# Designing a minibinder for XisI

The target is the XisI protein from Bacteroidota.

Target sequence: MDTINQHKTIVLDYLEEVANLTPSGLTETIVDEQHNQYLLYSNYWEENQRRYGCFLHIQIKPDGKVWIQHDGTDLSVAQQLVERGIPKNQIVLGFRAPFYRQMSDFAVA

Starting binder: MSRMEEVAEKVIKRFLGYGPMERALERIFEEMREELREVLKENPDKFFEILAEEGRKAFPEDTPEGRELRKDFMKDLEEVKEKYKRELNQ

Backbone model:
């Protein structure tokens, strides 16, 4: 539990910073506290074009590992989490097939 | 394994940590600026050949994900090669 709370704090602080990179009201943060899922959504109209969808999905699993389930950003999300104190072996590139996770420095699962 | 191969493998590992985005290699080249300066100093063409070969090896085209990774990697590689050529002409 202590590890999960540490990772949760880091992830939430980072997600707030990411959301603040967009103008107010364009990014929505959706939180599932029961399963420690954190999602950033675009949800707005740009003239006649709908900008809607999850662009970042991070989940903290019961073993404390931080899964990046979807990364549609142009940021170095995994590296940023490392720099903020989450060990590489506690981060899983969930958006990559297991074959490619094995090639990385991050955890496979 | 040669020094150029070691650095190229590090570039590949970092590339896998980026989501689908343009110019990921440009960012990686900034992050690894000092190591890349070392290998580009005497034989940049050789290093870019090695990096391209490592990308082909790492991203086989037998799955959709492998095809997209290779396509994105090779596109980014051409962009950083052009940036390097411009900087040499300064």
């Amino acid at each position: 539990m202590d590890t999960i709370n540490q990772h949760k704090t880091i992830v939430l602080d980072y997600l707030e910073e990411v959301a603040n990179l967009t103008p107010s009201g364009l990014t929505e943060t959706i939180v599932d506290e029961q399963h420690n899922q954190y999602l950033l959504y675009s949800n707005y109209w740009e003239e006649n074009q709908r900008r809607y969808g999850c662009f970042l999905h991070i989940q903290i699993k019961p073993d404390g590992k931080v899964w990046i389930q979807h990364d549609g950003t142009d940021l170095s999300v995994a590296q940023q989490l490392v720099e903020r104190g989450i060990p590489k072996n506690q981060i899983v590139l969930g958006f990559r097939a297991p074959f490619y996770r094995q090639m990385s420095d991050f955890a496979v699962a | 394994m040669s020094r150029m191969e070691e650095v190229a493998e590090k570039v590949i590992k970092r590339f896998l940590g980026y989501g689908p985005m343009e110019r990921a290699l440009e960012r990686i080249f900034e992050e690894m600026r000092e190591e890349l300066r070392e290998v580009l100093k005497e034989n940049p063409d050789k290093f870019f050949e090695i990096l391209a070969e490592e990308g082909r090896k790492a991203f086989p085209e037998d799955t959709p994900e492998g095809r997209e990774l290779r396509k994105d990697f090779m596109k980014d590689l051409e962009e950083v090669k052009e940036k390097y050529k411009r900087e040499l002409n300064q």

Every structure here, and every judgment of whether a swap helps or harms binding, is computed rather than measured.

## Step 1

Problem: Is the F15Y, L16R, G19N, E31K version a better binder than the starting design, our first incumbent?

Solution: No, it is predicted to be far poorer, and it cannot be placed reliably on the target. Binder L16 normally rests against target Y100 and M103, a hydrophobic patch that probably suits charged arginine badly. The other swaps, at positions that only graze the target, may share the blame.

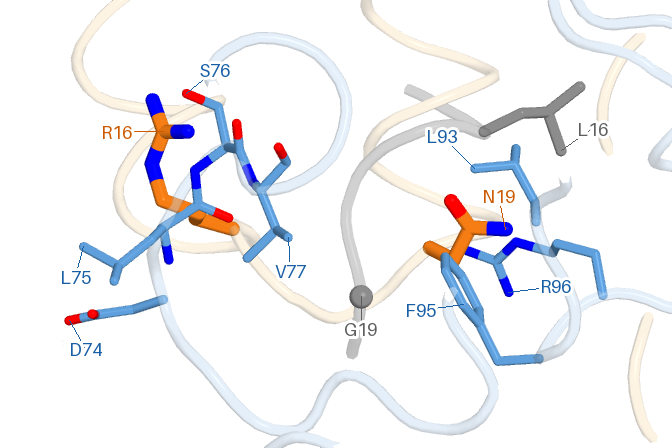
L16R and G19N overlaid on the earlier pose near target D74, F95 and R96, with old side chains gray, new ones orange and target residues blue. Dashes in these pictures mark polar contacts in a single prediction; only those that persist from model to model count as bonds in the text.

## Step 2

Problem: How does the G17S variant compare with the incumbent in affinity?

Solution: It is predicted to outperform the incumbent and replaces it. In the binder's first helix, glycine only brushes target A78, L93 and F95, whereas serine reaches target F106, perhaps filling a small gap. Binder P60 also meets target F99, although binder E65 loses its salt bridge to target R96.

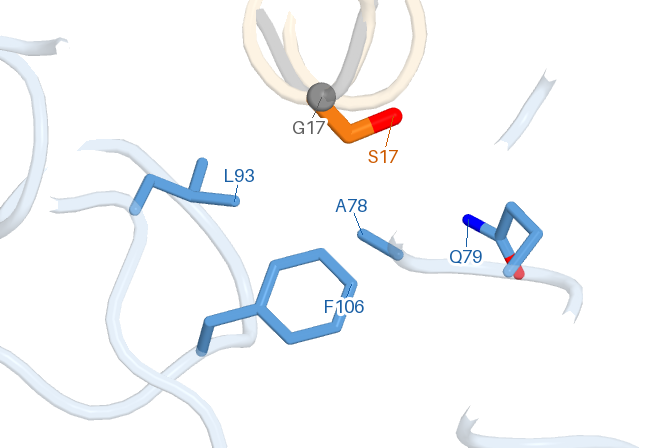
G17S beside target A78, L93 and F106.

## Step 3

Problem: Are E6R, P20N and R37S tolerated without loss of affinity?

Solution: Yes, predicted affinity even improves, and all three carry forward. Unlike proline, loop residue N20 can donate hydrogen bonds. It bonds to the backbones of target D71 and T73 and lies against G72 between them. The salt bridge from binder E65 returns, while S17 loses target F106. The other swaps make no lasting contact, so P20N is the likeliest contributor, though it is not tested alone.

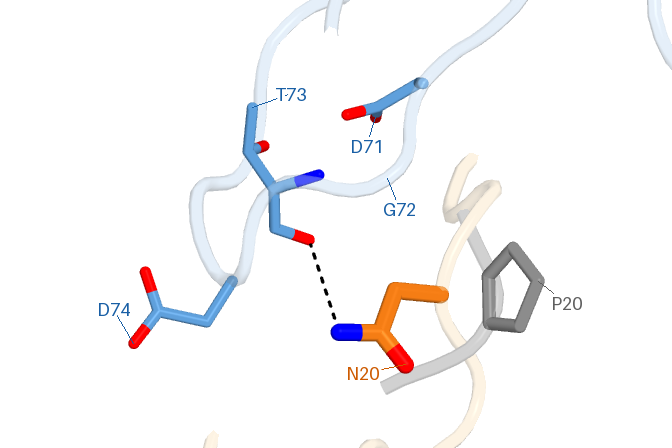
P20N beside target D71, G72, T73 and D74.

## Step 4

Problem: Does S17L make a better binder than the incumbent?

Solution: No, predicted binding is much weaker. Leucine touches target S76 and F106 as well as L93, yet binder Y18 and N20 lose their backbone hydrogen bonds to target R96 and D71, respectively. The extra bulk may push the neighboring binder loop out of position.

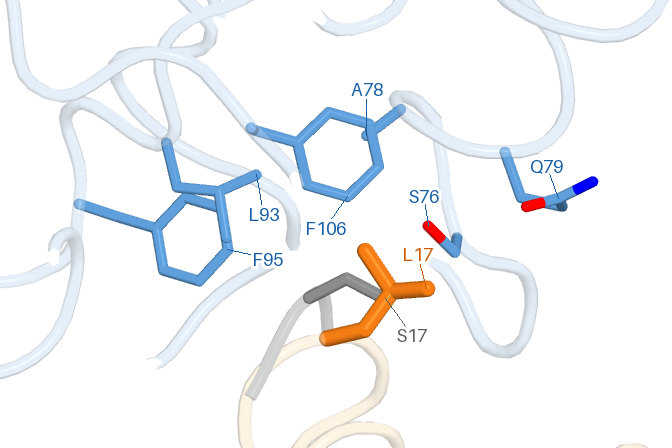
S17L among target S76, L93 and F106.

## Step 5

Problem: How does a variant with Y18R, A58E and G66A compare with the incumbent?

Solution: It falls far short in predicted affinity, with no dependable bound arrangement. The swaps remove the binder's aromatic ring beside target S76, put a charge near target Y100 and M103, and add a methyl group near that same tyrosine. Any of these could disturb the fit.

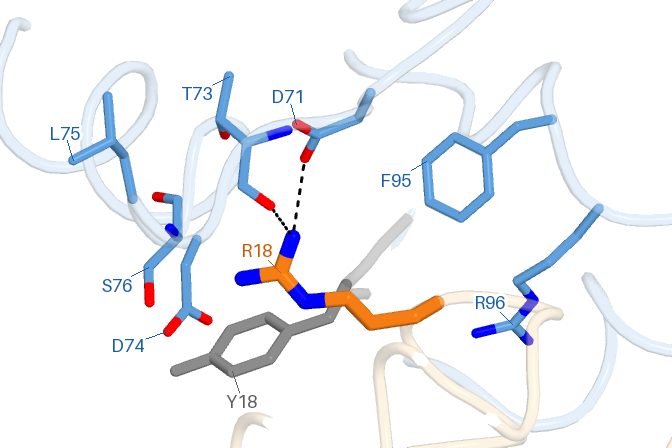
Y18R near target L75, S76 and R96.

## Step 6

Problem: Is R14K tolerated without loss of affinity?

Solution: Yes, predicted affinity is about unchanged, and the incumbent stays. This first-helix arginine only skims target Q79. Lysine keeps the positive charge and makes no steady contact, so little seems to be at stake.

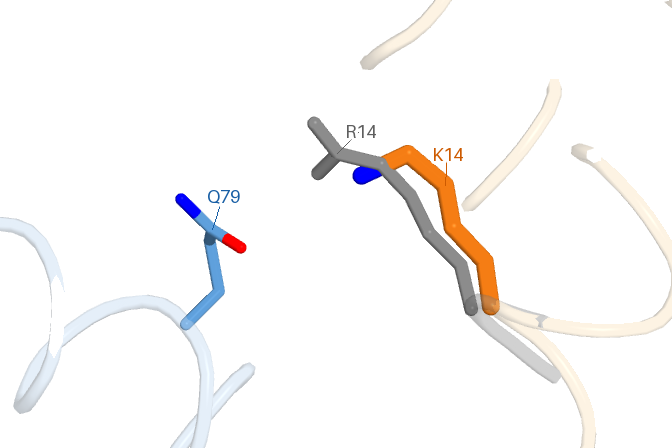
R14K near target Q79.

## Step 7

Problem: Is the M21P, E34K, P44A, D72F version a better binder than the incumbent?

Solution: Yes, it is predicted to bind better and becomes the incumbent. None of the new residues holds a steady contact, so the cause is unclear, though proline might stiffen the binder loop. Binder Y18 gains target L75, and N20 trades target G72 and T73 for a hydrogen bond to D74. Binder E65 settles against target R96, while binder E31 loses a hydrogen bond to target S76.

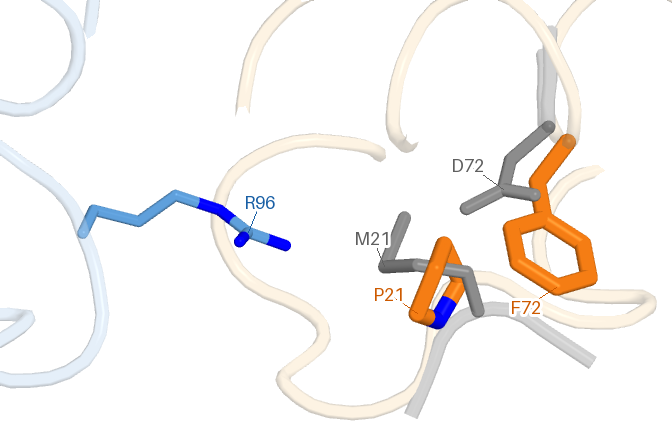
M21P and D72F with target R96.

## Step 8

Problem: How does G19H measure up to the incumbent?

Solution: It matches the incumbent closely in predicted affinity and is not kept. Where the loop glycine makes only glancing contact, histidine lies against target H70, D71 and F95 and bonds to the D71 backbone. Binder N20 loses its hydrogen bond to target D74, which may cancel the gain.

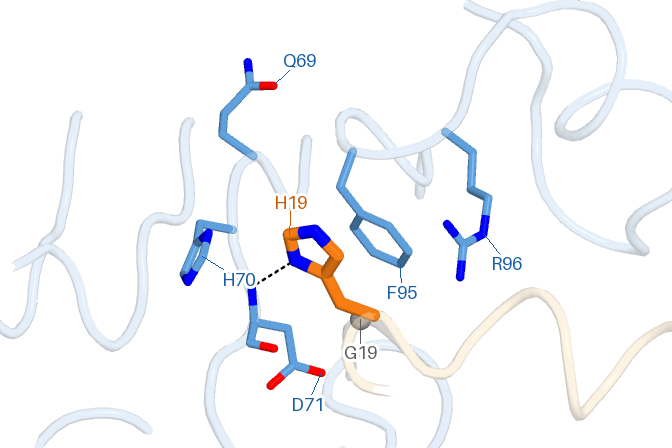
G19H beside target H70, D71 and F95.

## Step 9

Problem: Can the binder take F15M, R27G, E31D and E65Q without losing affinity?

Solution: No, predicted affinity drops sharply. In the second helix, glycine gives up R27's packing and hydrogen bond with target D74. In the fourth, Q65 still bonds to the target backbone but, being neutral, cannot form the salt bridge with target R96. Both losses are plausible causes, while binder positions 15 and 31 remain peripheral.

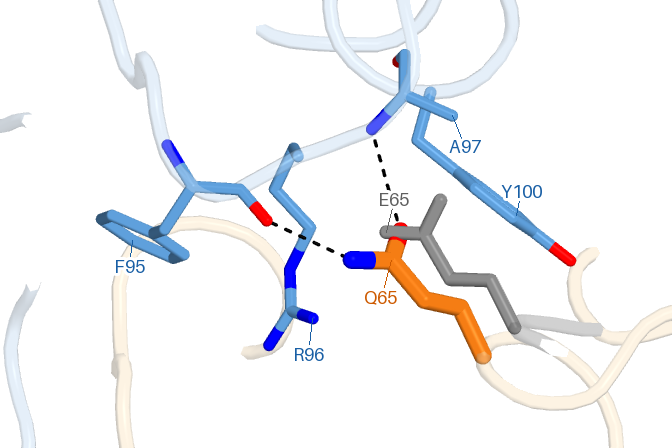
E65Q beside target F95, R96, A97 and Y100.

## Step 10

Problem: Do I12V, S17V and N20V make a better binder than the incumbent?

Solution: No, it is expected to be much poorer. Binder V12 makes no steady contact, and V17 retains target F106. V20 touches target G72 and T73, but its nonpolar side chain forfeits the hydrogen bond to D74. Binder P60 also leaves target F99, and packing around target R96 thins, so the damage may have several sources.

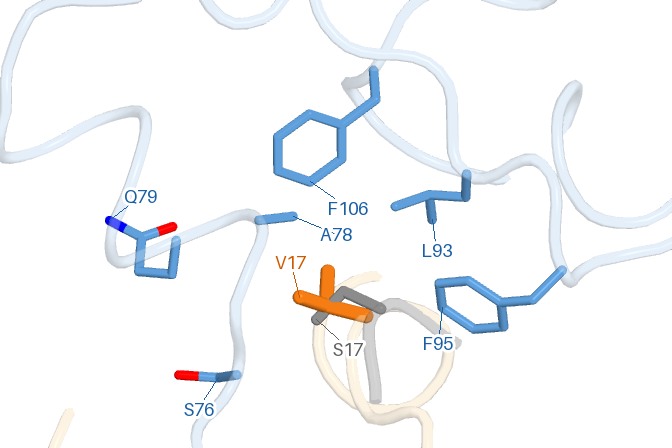
S17V among target S76, L93 and F106.

## Step 11

Problem: How does the S17A, N20P, K41A, F72D variant compare with the incumbent?

Solution: Its predicted binding falls far short, and no trustworthy complex emerges. Alanine removes the serine hydroxyl near target F106, and proline removes the amide that suits target D74. Binder positions 41 and 72 have no steady contact to lose. Since P20 and D72 both occur in the starting binder, the combination may be what matters.

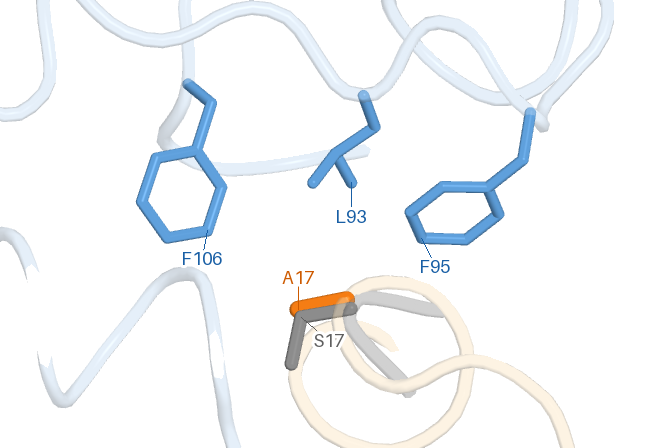
S17A overlaid on the earlier pose near target L93, F95 and F106.

## Step 12

Problem: Are L16F, E31D, A58V and E65Q tolerated?

Solution: No, much of the predicted affinity is lost. Binder F16 preserves leucine's contacts, and D31 and V58 touch the target little or not at all. Q65 again gives up the salt bridge to target R96. Around target Y100, binder P60 and T63 take over from F59 and L69, suggesting that the larger side chains may shift the fit.

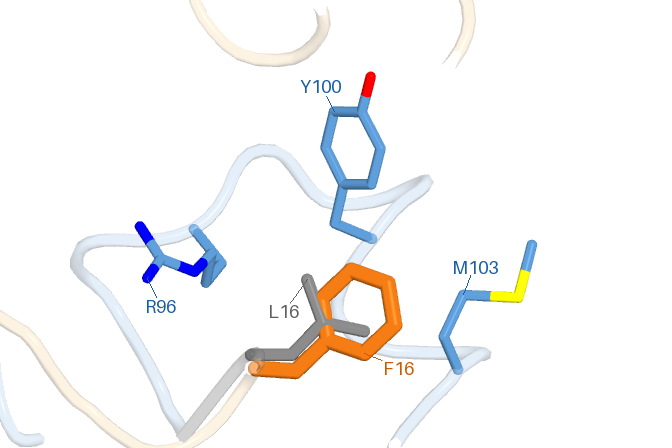
L16F beside target R96, Y100 and M103.

## Step 13

Problem: Is the G19W version a better binder than the incumbent?

Solution: No, it is predicted to be poorer. Tryptophan covers target H70, D71, G72 and F95, but binder N20 loses its bond to target D74, and binder E65 loses its packing against target R96. This larger ring seems to cost its neighbors more than histidine does.

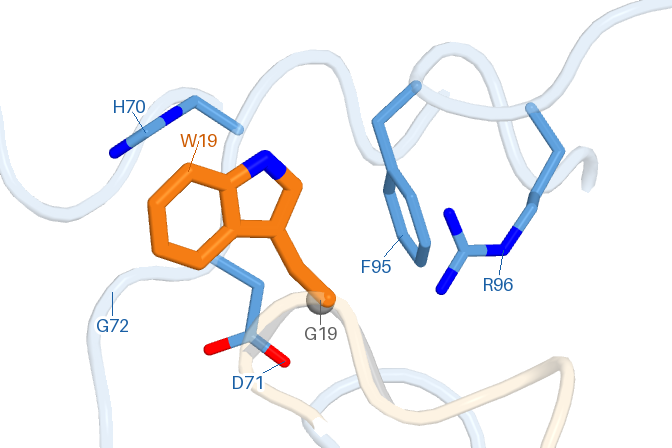
G19W beside target H70, D71, G72 and F95.

## Step 14

Problem: How do L16F, N20L, E31S and E65K together fare against the incumbent?

Solution: They fall far short in modelled affinity, leaving the binder's placement uncertain. K65 would put a positive charge beside target R96, probably turning attraction into repulsion. Leucine also cannot reproduce asparagine's hydrogen bonding near target D74. Neither effect is separated from the other swaps.

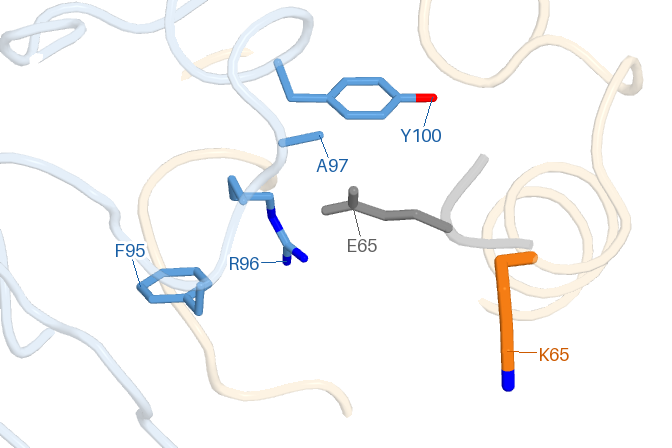
E65K overlaid on the earlier pose near target R96, A97 and Y100.

## Step 15

Problem: Is F15N tolerated without loss of affinity?

Solution: No, predicted affinity falls steeply, with no convincing bound structure. Binder F15 only grazes target R96, so its contacts do not explain this. Its ring may support the binder's own fold in a way that small, polar asparagine cannot.

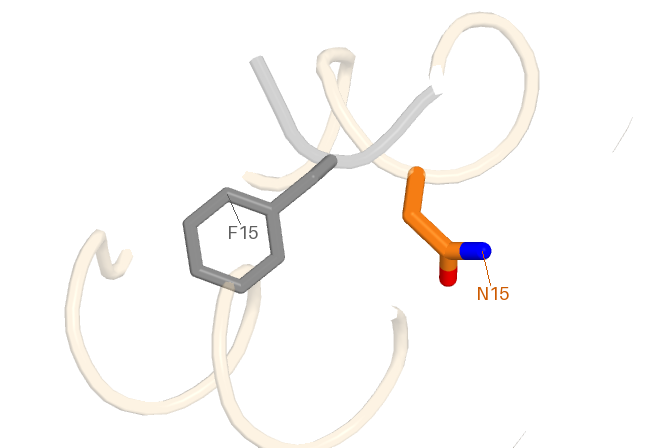
F15N, with no target residue near enough to draw.

## Step 16

Problem: Is the Y18I, N20Y, R27M, E31Q version a better binder than the incumbent?

Solution: No, it is predicted to be far poorer and finds no reliable position on the target. Binder Y18, N20 and R27 together hold the target loop from D74 to S76. Replacing them all probably undoes that grip, though their individual shares are unknown.

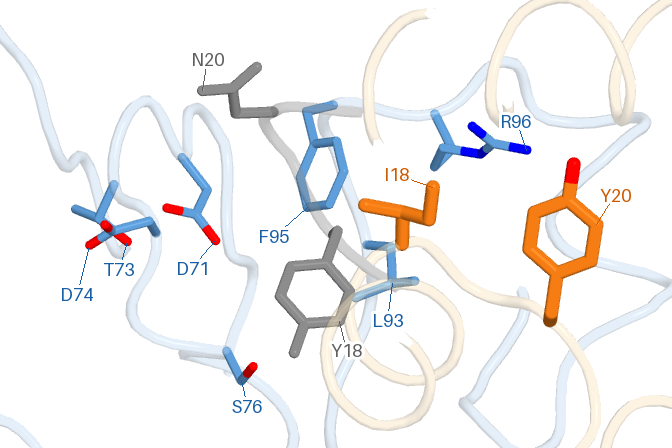
Y18I and N20Y near target D71, D74, S76 and R96.

## What XisI wants from a binder

The best design overall comes from step 7. It carries E6R, G17S, P20N, M21P, E34K, R37S, P44A and D72F, and is predicted to bind far better than the start, with a confidently modelled interface.

Final binder: MSRMERVAEKVIKRFLSYGNPERALERIFEEMRKELSEVLKENADKFFEILAEEGRKAFPEDTPEGRELRKFFMKDLEEVKEKYKRELNQ

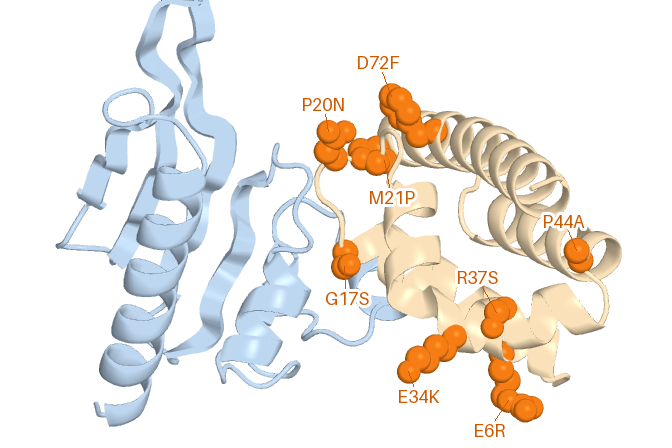
The final complex, with the target pale blue, the binder pale orange and side chains that differ from the start as orange spheres.

The predictions favor hydrophobic binder residues L16, F59, P60 and L69 over the patch formed by target F99, Y100 and M103. They also favor complementary charges, with binder E65 facing target R96 and binder K13, never varied here, facing target D105. Backbone hydrogen bonds from binder L16 and Y18 further secure target R96.

Along the target's D74 to S76 loop, the preferred binder offers an aromatic ring at 18 and hydrogen-bonding side chains at N20 and R27. It keeps a small serine at 17, phenylalanine at 15 and glycine at 19, where histidine is also tolerated.

Single swaps argue against leucine at 17, tryptophan at 19 and asparagine at 15. Combined swaps suggest, less firmly, avoiding a charge at 16 or 18 and the loss of the negative charge at 65. In these predictions, extra packing brings no benefit when a bulky side chain displaces its neighbors' hydrogen bonds.